# Side-chain swaps in an antibody Fv designed against yeast FPR2

Target, the peptidyl-prolyl cis-trans isomerase FPR2 of *Saccharomyces cerevisiae*: GSLSDLEIGIIKRIPVEDCLIKAMPGDKVKVHYTGSLLESGTVFDSSYSRGSPIAFELGVGRVIKGWDQGVAGMCVGEKRKLQIPSSLAYGERGVPGVIPPSADLVFDVELVDVKSAA

Starting Fv: VH: EVQLLESGGGLVQPGGSLRLSCAASGFTFSTSYMSWVRQAPGKGLEWVSSIFPFLGLIYYADSVKGRFTISRDNSKNTLYLQMNSLRAEDTAVYYCARSYLDSSGITVPFGVWGQGTTVTVSS VL: QAVLTQPASLSASPGASASLTCTLRSGFSVGSYYIYWYQQKPGSPPQYLLRYKSDSNKQQGSGVPSRFSGSKDASANAGILLISGLQSEDEADYYCMILEDDVYVFGGGTKLTVL

Modelled complex:
């Protein structure tokens, strides 16, 4: 891949006055997403196909590094486009048969909910 | 044709360990959401663990957290369940299950099941 | 309190209909979930039957006869599996299931006897 850094685009912005809760490291977050290969545009995964967002603890390596960095600071309801270099995703190994070695990825993400760290 | 074949079950003492395997064929394993579901003798179904094909996400039932480890080897089309610190209540038939997308693009959880492998934990 | 409650057993005559309920605990609204149904015959693994969220958002499993259908009773906070024209091969255990935050929760199952 050709990306050197994580690139974050805002697809749907939440006005400051409506951003009551932001996702912070340590929070449990619920996220909808669609993931694709940057080069080809091929979709390899989507939470929308399951009808349910995924839930995980942010900032602790439960997900690929590009997500831990790219979801942090999102307002509930916000949508972002994350362009993730392979070094923050699956690296030179990739995912055999699906994600090529050194592939850069694109994730469209929506922050559905945040629960503060307990 | 889609096939899931579990192995590795057996009789083990409390506190012991077992590793279950599930050999998969007839579908693209590397993109599949895979799960273990168990059923104690005469009882209902209990979800144990699921592993996502991407993002590194793995989920466990509270009853097995810290004792069981799910993993996958995409090069061998094989799902694993490492079971440590086994207890009598872990006695069950363990099923490997695959989730797939239906024609509408919606996921069918546990849409394909293996025949199961029996784990008996007794002294 | 179990998240999903199913009656332990139900009996019905051949040719009749059976209505199997799957009640969600307070705090869970049946309208918000796909209700998934599985059939398990003695000595066999479970098999997926169908899912139901609404009449416009439902799906029948491959090879599952049309006499199996899903619905919901909002006033009872329950999913329903209806089996019409009961046949002897419908004698089985039936499980409902929901997905909540990537946690899969099964009901306790209903043993259907066809007498």
């Amino acid at each position: 891949g050709s990306l050197s850094d994580l690139e974050i685009g805002i697809i749907k912005r939440i006005p400051v006055e409506d951003c009551l809760i932001k996702a912070m490291p340590g929070d449990k977050v619920k996220v909808h997403y669609t993931g694709s290969l940057l080069e080809s545009g091929t979709v390899f995964d989507s939470s929308y196909s399951r009808g349910s967002p995924i839930a995980f603890e942010l900032g602790v390596g439960r997900v690929i590094k590009g997500w831990d960095q790219g979801v942090a600071g999102m307002c509930v309801g916000e949508k972002r486009k994350l362009q993730i270099p392979s070094s923050l995703a699956y690296g030179e190994r990739g995912v055999p048969g699906v994600i090529p070695p050194s592939a850069d990825l694109v994730f469209d993400v929506e922050l559905v909910d945040v629960k503060s760290a307990a | 044709e889609v096939q899931l074949l579990e192995s590795g079950g057996g009789l083990v003492q409390p506190g012991g360990s077992l590793r279950l395997s599930c050999a998969a064929s007839g579908f693209t394993f590397s993109t599949s959401y895979m799960s273990w579901v168990r059923q104690a003798p005469g009882k209902g179904l209990e979800w144990v663990s699921s592993i996502f094909p991407f993002l590194g996400l793995i989920y466990y039932a509270d009853s097995v957290k810290g004792r069981f480890t799910i993993s996958r080897d995409n090069s061998k089309n094989t799902l694993y369940l490492q079971m440590n610190s086994l207890r009598a209540e872990d006695t069950a038939v363990y099923y490997c299950a695959r989730s797939y997308l239906d024609s509408s693009g919606i996921t069918v959880p546990f849409g394909v099941w293996g025949q199961g492998t029996t784990v008996t934990v007794s002294s | 309190q179990a998240v999903l409650t199913q009656p332990a057993s139900l009996s019905a005559s051949p040719g009749a209909s059976a209505s199997l309920t799957c009640t969600l605990r307070s705090g869970f609204s049946v309208g918000s979930y796909y209700i998934y149904w599985y059939q398990q015959k003695p000595g066999s693994p479970p098999q997926y039957l169908l899912r139901y969220k609404s009449d416009s958002n439902k799906q029948q499993g491959s090879g599952v006869p049309s006499r199996f259908s899903g619905s919901k009773d909002a006033s009872a906070n329950a999913g329903i599996l209806l089996i019409s024209g009961l046949q002897s091969e419908d004698e089985a255990d039936y499980y409902c299931m929901i997905l909540e935050d990537d946690v899969y929760v099964f009901g306790g199952g209903t043993k259907l006897t066809v007498l």

Heavy CDR-H2 reached into a hydrophobic pocket lined by target Y33, I64, W67 and F107, beside a patch formed by target F44, V98 and I99. Other loops met the more polar target stretch from D45 to S52, and light D101 formed a salt bridge with target K30.

Binder residues are labelled heavy or light, and numbering is sequential along each chain. All structures and outcomes here were predicted by a model, not measured, and real binding may differ.

## 1. Heavy T107D

Heavy T107D was predicted to leave binding about unchanged. In CDR-H3, aspartate gave up threonine's side-chain hydrogen bonding to target S49 but kept the backbone bond and the contact with target R50. The lost bonds apparently mattered little or were compensated. The starting design remained the running best.

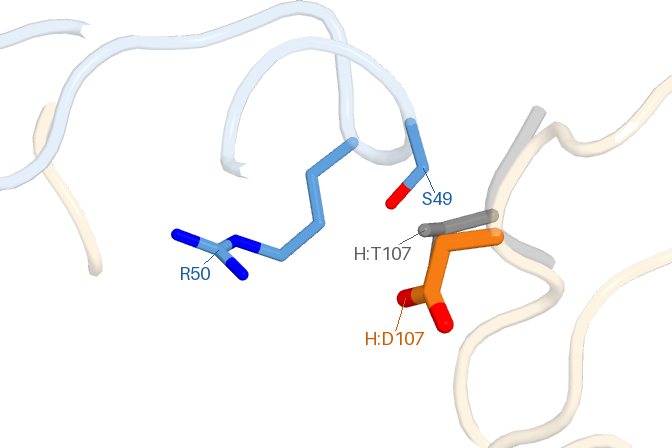
Heavy T107D beside target S49 and R50, with the old side chain gray, the new one orange and target residues blue. The close-ups each come from a single predicted structure, whose polar contacts are dashed; the discussion ignores those that don't recur across predictions.

## 2. Heavy F54L + light L99T

Built from the running best, heavy F54L + light L99T was the weaker predicted binder. Heavy F54 in CDR-H2 had rested against target F44, D45, V98 and I99, and light L99 in CDR-L3 against target S52. The candidate could not be placed reliably. Both swaps reduced nonpolar surface, so either could have been responsible.

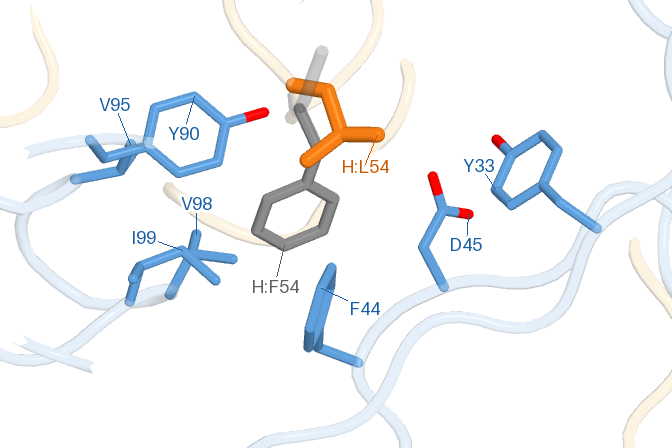
Heavy F54L with target F44, D45, V98 and I99.

## 3. Light Y34L + light D102Y

After light Y34L + light D102Y, the modelled binder probably held on more loosely than the running best. Light Y34 in CDR-L1 had only grazed target G51, while light D102 in CDR-L3 had met target I54 and hydrogen-bonded to the target A55 backbone. Losing that bond may have hurt, but no dependable complex emerged to show it.

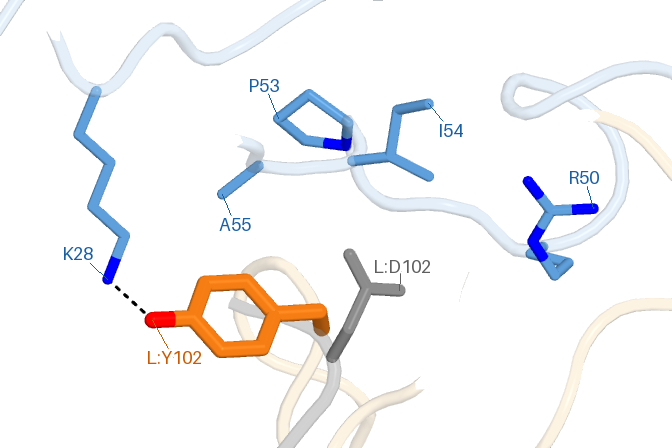
Light D102Y with target P53, I54 and A55.

## 4. Heavy L55W

Heavy L55W brought a predicted loss in affinity. This CDR-H2 leucine had sat among target Y33, I64, W67 and F107, its backbone hydrogen-bonded to target Y90. The new binding geometry was uncertain, but tryptophan was plausibly too bulky for the pocket.

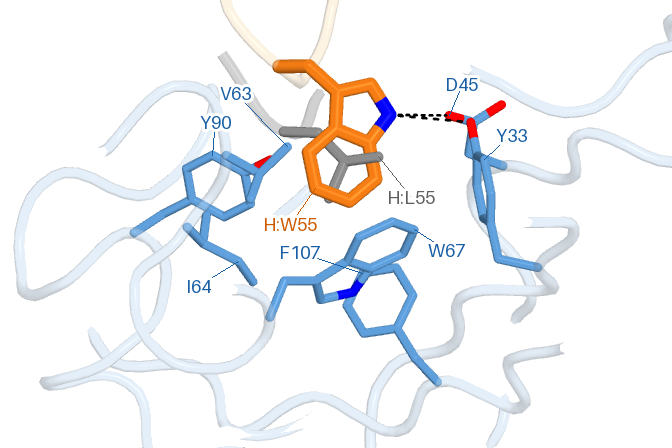
Heavy L55W with target Y33, I64, W67, Y90 and F107.

## 5. Heavy F52D

Heavy F52D underperformed the running best in the predictions. The CDR-H2 ring had lain against target R50 and I54, and the candidate found no convincing placement without it. Although aspartate can pair with arginine, it presumably could not replace the nonpolar contact.

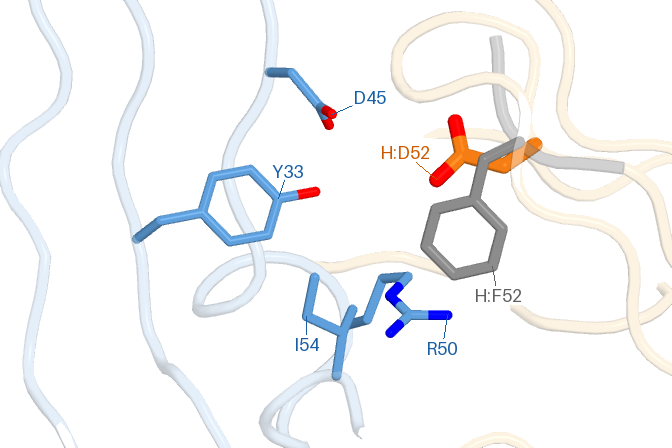
Heavy F52D with target Y33, D45, R50 and I54.

## 6. Heavy F54N + light Y36D

In the computational screen, heavy F54N + light Y36D was predicted to weaken binding. A polar amide replaced the ring covering target F44, V98 and I99, while aspartate replaced a CDR-L1 tyrosine that just brushed target R50. Lost hydrophobic contact seemed the likelier cause, though the swaps were not separated and the new contacts were unresolved.

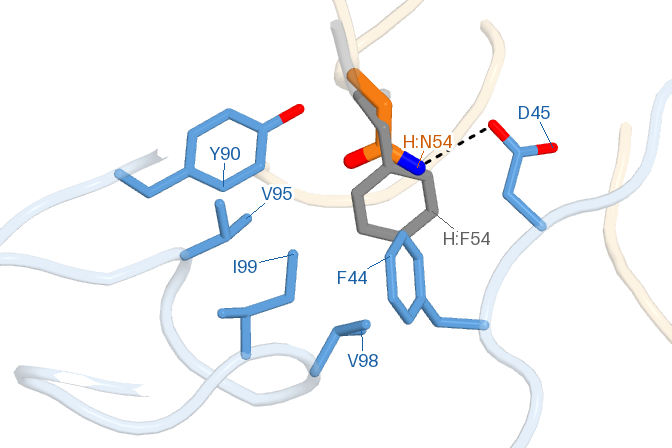
Heavy F54N with target F44, D45, V98 and I99.

## 7. Heavy L55V + light D102E

The heavy L55V + light D102E candidate was computed to be the weaker binder. Valine shortened the side chain in the pocket, and glutamate lengthened the one bonded to the target A55 backbone. Even conservative swaps alter reach, which may have mattered at either site, but the modelled complex was too uncertain to tell.

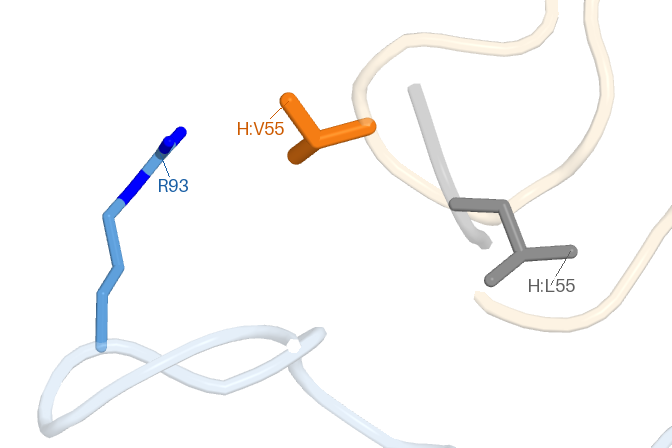
Heavy L55V near target R93, with the old binder laid onto the new pose.

## 8. Heavy Y33E

After heavy Y33E, the binder was expected to hold on about as tightly as the running best. The CDR-H1 tyrosine had hydrogen-bonded to target D45 and R50, whereas glutamate only skimmed R50. CDR-H2 lost contacts with target I54 and V98 but gained others with target Y33 and Y90. Those gains, or attraction between glutamate and arginine, may have offset the losses. The swap was not kept.

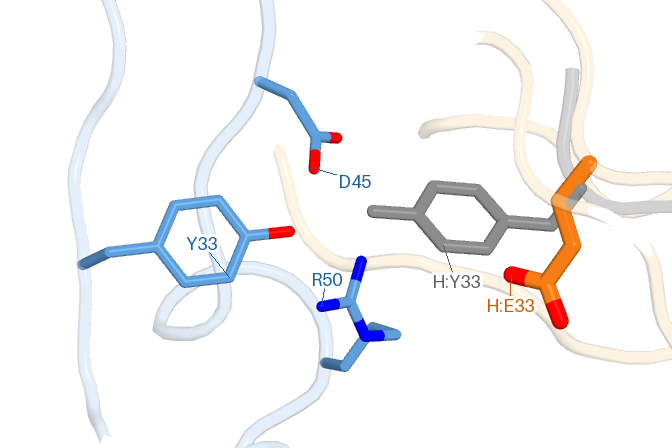
Heavy Y33E with target Y33, D45 and R50.

## 9. Heavy S32T + heavy T107Y

Heavy S32T + heavy T107Y gave a predicted gain in affinity and became the running best. Heavy position 32 in CDR-H1 had no consistent target contact before or after. At heavy 107, tyrosine gave up the hydrogen bonds to target S49 and lay against both S49 and R50. An aromatic face can suit arginine's flat guanidinium group, though an indirect effect of heavy S32T could not be excluded.

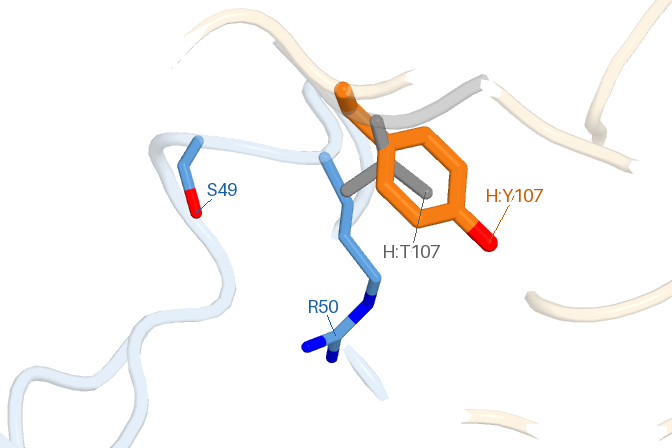
Heavy T107Y with target S49 and R50.

## 10. Light Y36W

Light Y36W slightly outperformed the running best in the predictions and was carried forward. Both the old and new CDR-L1 rings made only glancing contact with target R50, so the contacts did not explain the small gain.

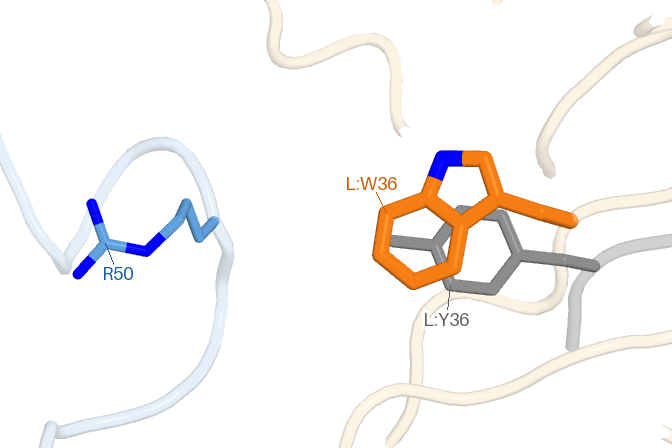
Light Y36W with target R50.

## 11. Heavy F54I + light E100F

Heavy F54I + light E100F was predicted to leave binding much the same, and neither swap was kept. Isoleucine retained target F44 and V98, lost D45, V95 and I99, and gained contact and a backbone hydrogen bond with target Y90, perhaps in compensation. In CDR-L3, light E100 had grazed target S52, while phenylalanine found no lasting partner.

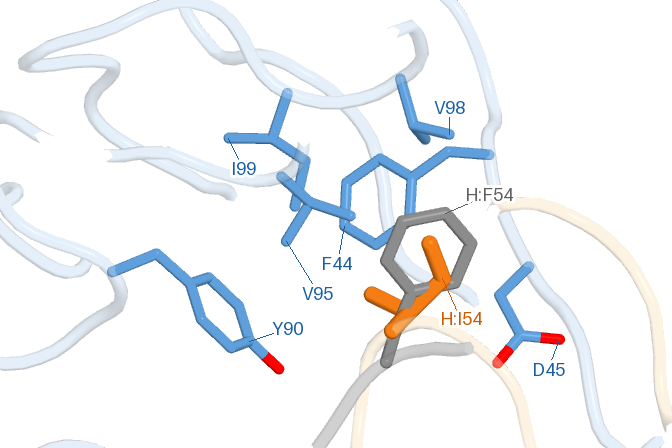
Heavy F54I with target F44, Y90, V98 and I99.

## 12. Heavy P53V

Built from the running best, heavy P53V was the stronger predicted binder and took its place. The CDR-H2 proline had made no stable target contact, but valine reached target V98. Heavy F29 also met V98, heavy L57 met target F56, and the heavy F54 backbone bonded to target Y90, while heavy S30, T31 and F54 gave up contacts along the target V95–V98 loop. Removing proline's backbone constraint may have let the binder settle more snugly.

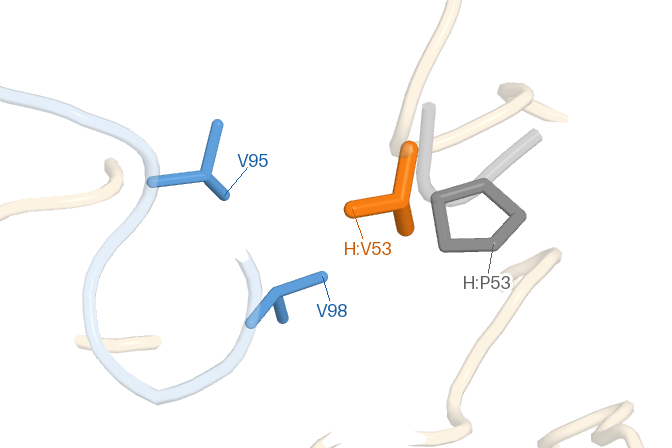
Heavy P53V with target V95 and V98.

## 13. Heavy F54G

After heavy F54G, the modelled binder held on far more loosely than the running best. Glycine kept the backbone bond to target Y90 but lost the ring's contacts with target F44, D45, V98 and I99. Heavy F29 and V53 also came away from V98, suggesting that the ring had both covered the patch and helped position its neighbours.

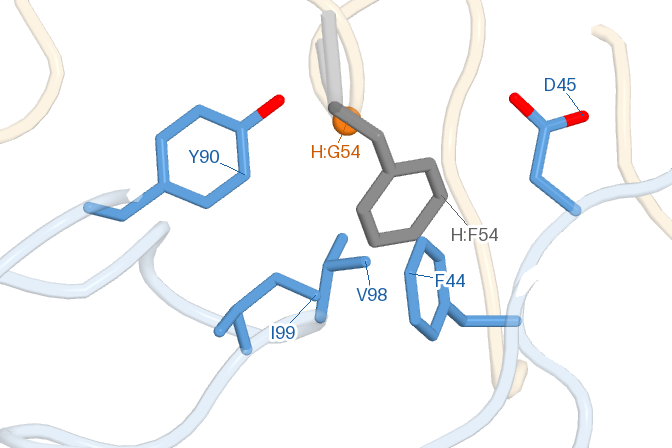
Heavy F54G with target F44, D45, Y90, V98 and I99.

## 14. Heavy F52I

Heavy F52I showed a computed loss in affinity. By now the phenylalanine only brushed target Y33, and isoleucine made similarly faint contact with target D45, R50 and I54. Heavy F29 and V53 lost target V98 and heavy F54 lost target I99, although CDR-H1 gained hydrogen bonds. The ring may therefore have served mainly to support the loop.

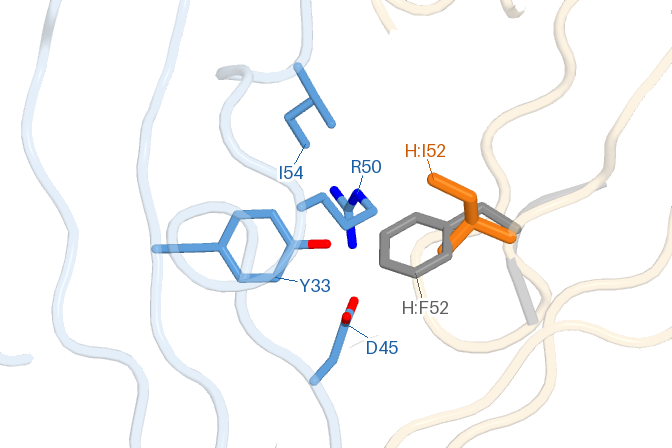
Heavy F52I with target Y33, D45, R50 and I54.

## 15. Heavy Y33V

Heavy Y33V fell far below the running best in predicted binding. Tyrosine had hydrogen-bonded to target R50, and the valine candidate had no trustworthy placement. Since glutamate had been tolerated in an earlier background, the position seemed to need reach and a polar tip more than a ring.

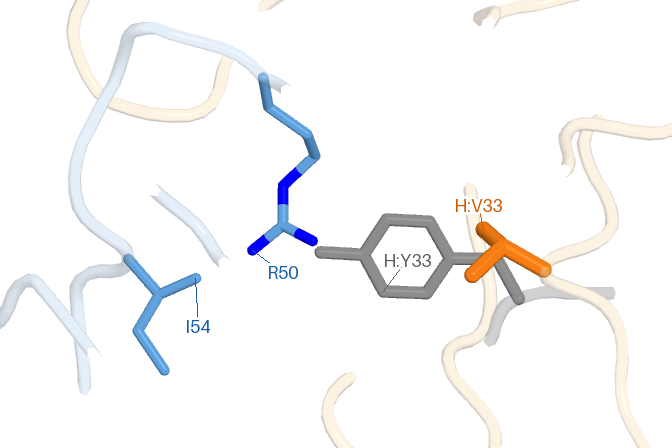
Heavy Y33V with target R50 and I54.

## 16. Heavy F52I + heavy F54G

Heavy F52I + heavy F54G was predicted to weaken binding. Isoleucine only skimmed target Y33, D45 and I54, and glycine kept just the backbone bond to target Y90. New backbone hydrogen bonds, from heavy G105 to target S49 and light D101 to target S52, may explain why the loss was milder than with heavy F54G alone.

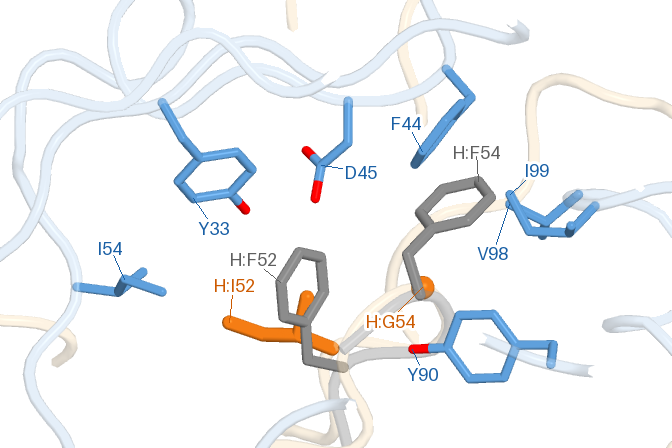
Heavy F52I + heavy F54G with target Y33, F44, D45, I54 and Y90.

## 17. Heavy L55I + heavy L101R

The heavy L55I + heavy L101R candidate was by far the weaker binder in the prediction. Isoleucine kept target Y33 and the bond to Y90 but no longer reached W67 or F107. In CDR-H3, arginine preserved contact with target D45 and added a hydrogen bond to target S49. Heavy F29, V53 and F54 all lost target V98. Poorer pocket filling was a plausible cause, though neither swap was tested alone.

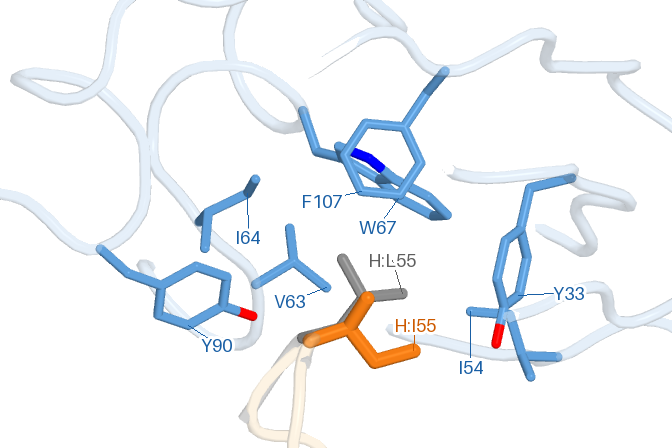
Heavy L55I with target Y33, W67, Y90 and F107.

## The resulting design and what the target wants

The overall best was candidate 12, carrying heavy S32T + heavy P53V + heavy T107Y + light Y36W. It was predicted to bind far better than the start, with moderate confidence in the modelled interface.

Final Fv: VH: EVQLLESGGGLVQPGGSLRLSCAASGFTFSTTYMSWVRQAPGKGLEWVSSIFVFLGLIYYADSVKGRFTISRDNSKNTLYLQMNSLRAEDTAVYYCARSYLDSSGIYVPFGVWGQGTTVTVSS VL: QAVLTQPASLSASPGASASLTCTLRSGFSVGSYYIWWYQQKPGSPPQYLLRYKSDSNKQQGSGVPSRFSGSKDASANAGILLISGLQSEDEADYYCMILEDDVYVFGGGTKLTVL

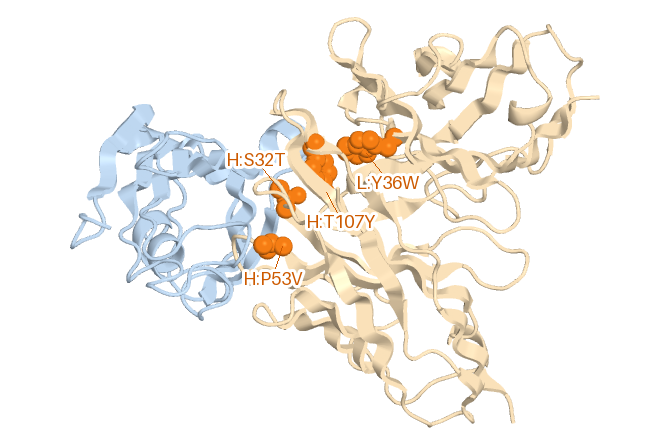
The final complex, with the target pale blue, the binder pale orange and side chains that differ from the start as orange spheres.

The predictions favored a hydrophobic CDR-H2 at the core of the interface: leucine at heavy 55 for the target Y33, W67 and F107 pocket, a large nonpolar residue at heavy 54 over target F44 and V98, valine at heavy 53, and phenylalanine at heavy 52. Shape seemed to count at heavy 54, where isoleucine held level with phenylalanine and leucine did not, although each came with another swap.

Around target S49 and R50, they favored a long, polar-tipped residue at heavy 33, tyrosine at heavy 107 (tested only with heavy S32T) and, slightly, tryptophan at light 36. Light D101 and D102 kept their polar links to target K30 and the A55 backbone.

The predictions argued against glycine at heavy 54, valine at heavy 33 and removing the ring at heavy 52. Every candidate that replaced heavy L55 also fared worse, whether the new side chain was larger, smaller or differently branched.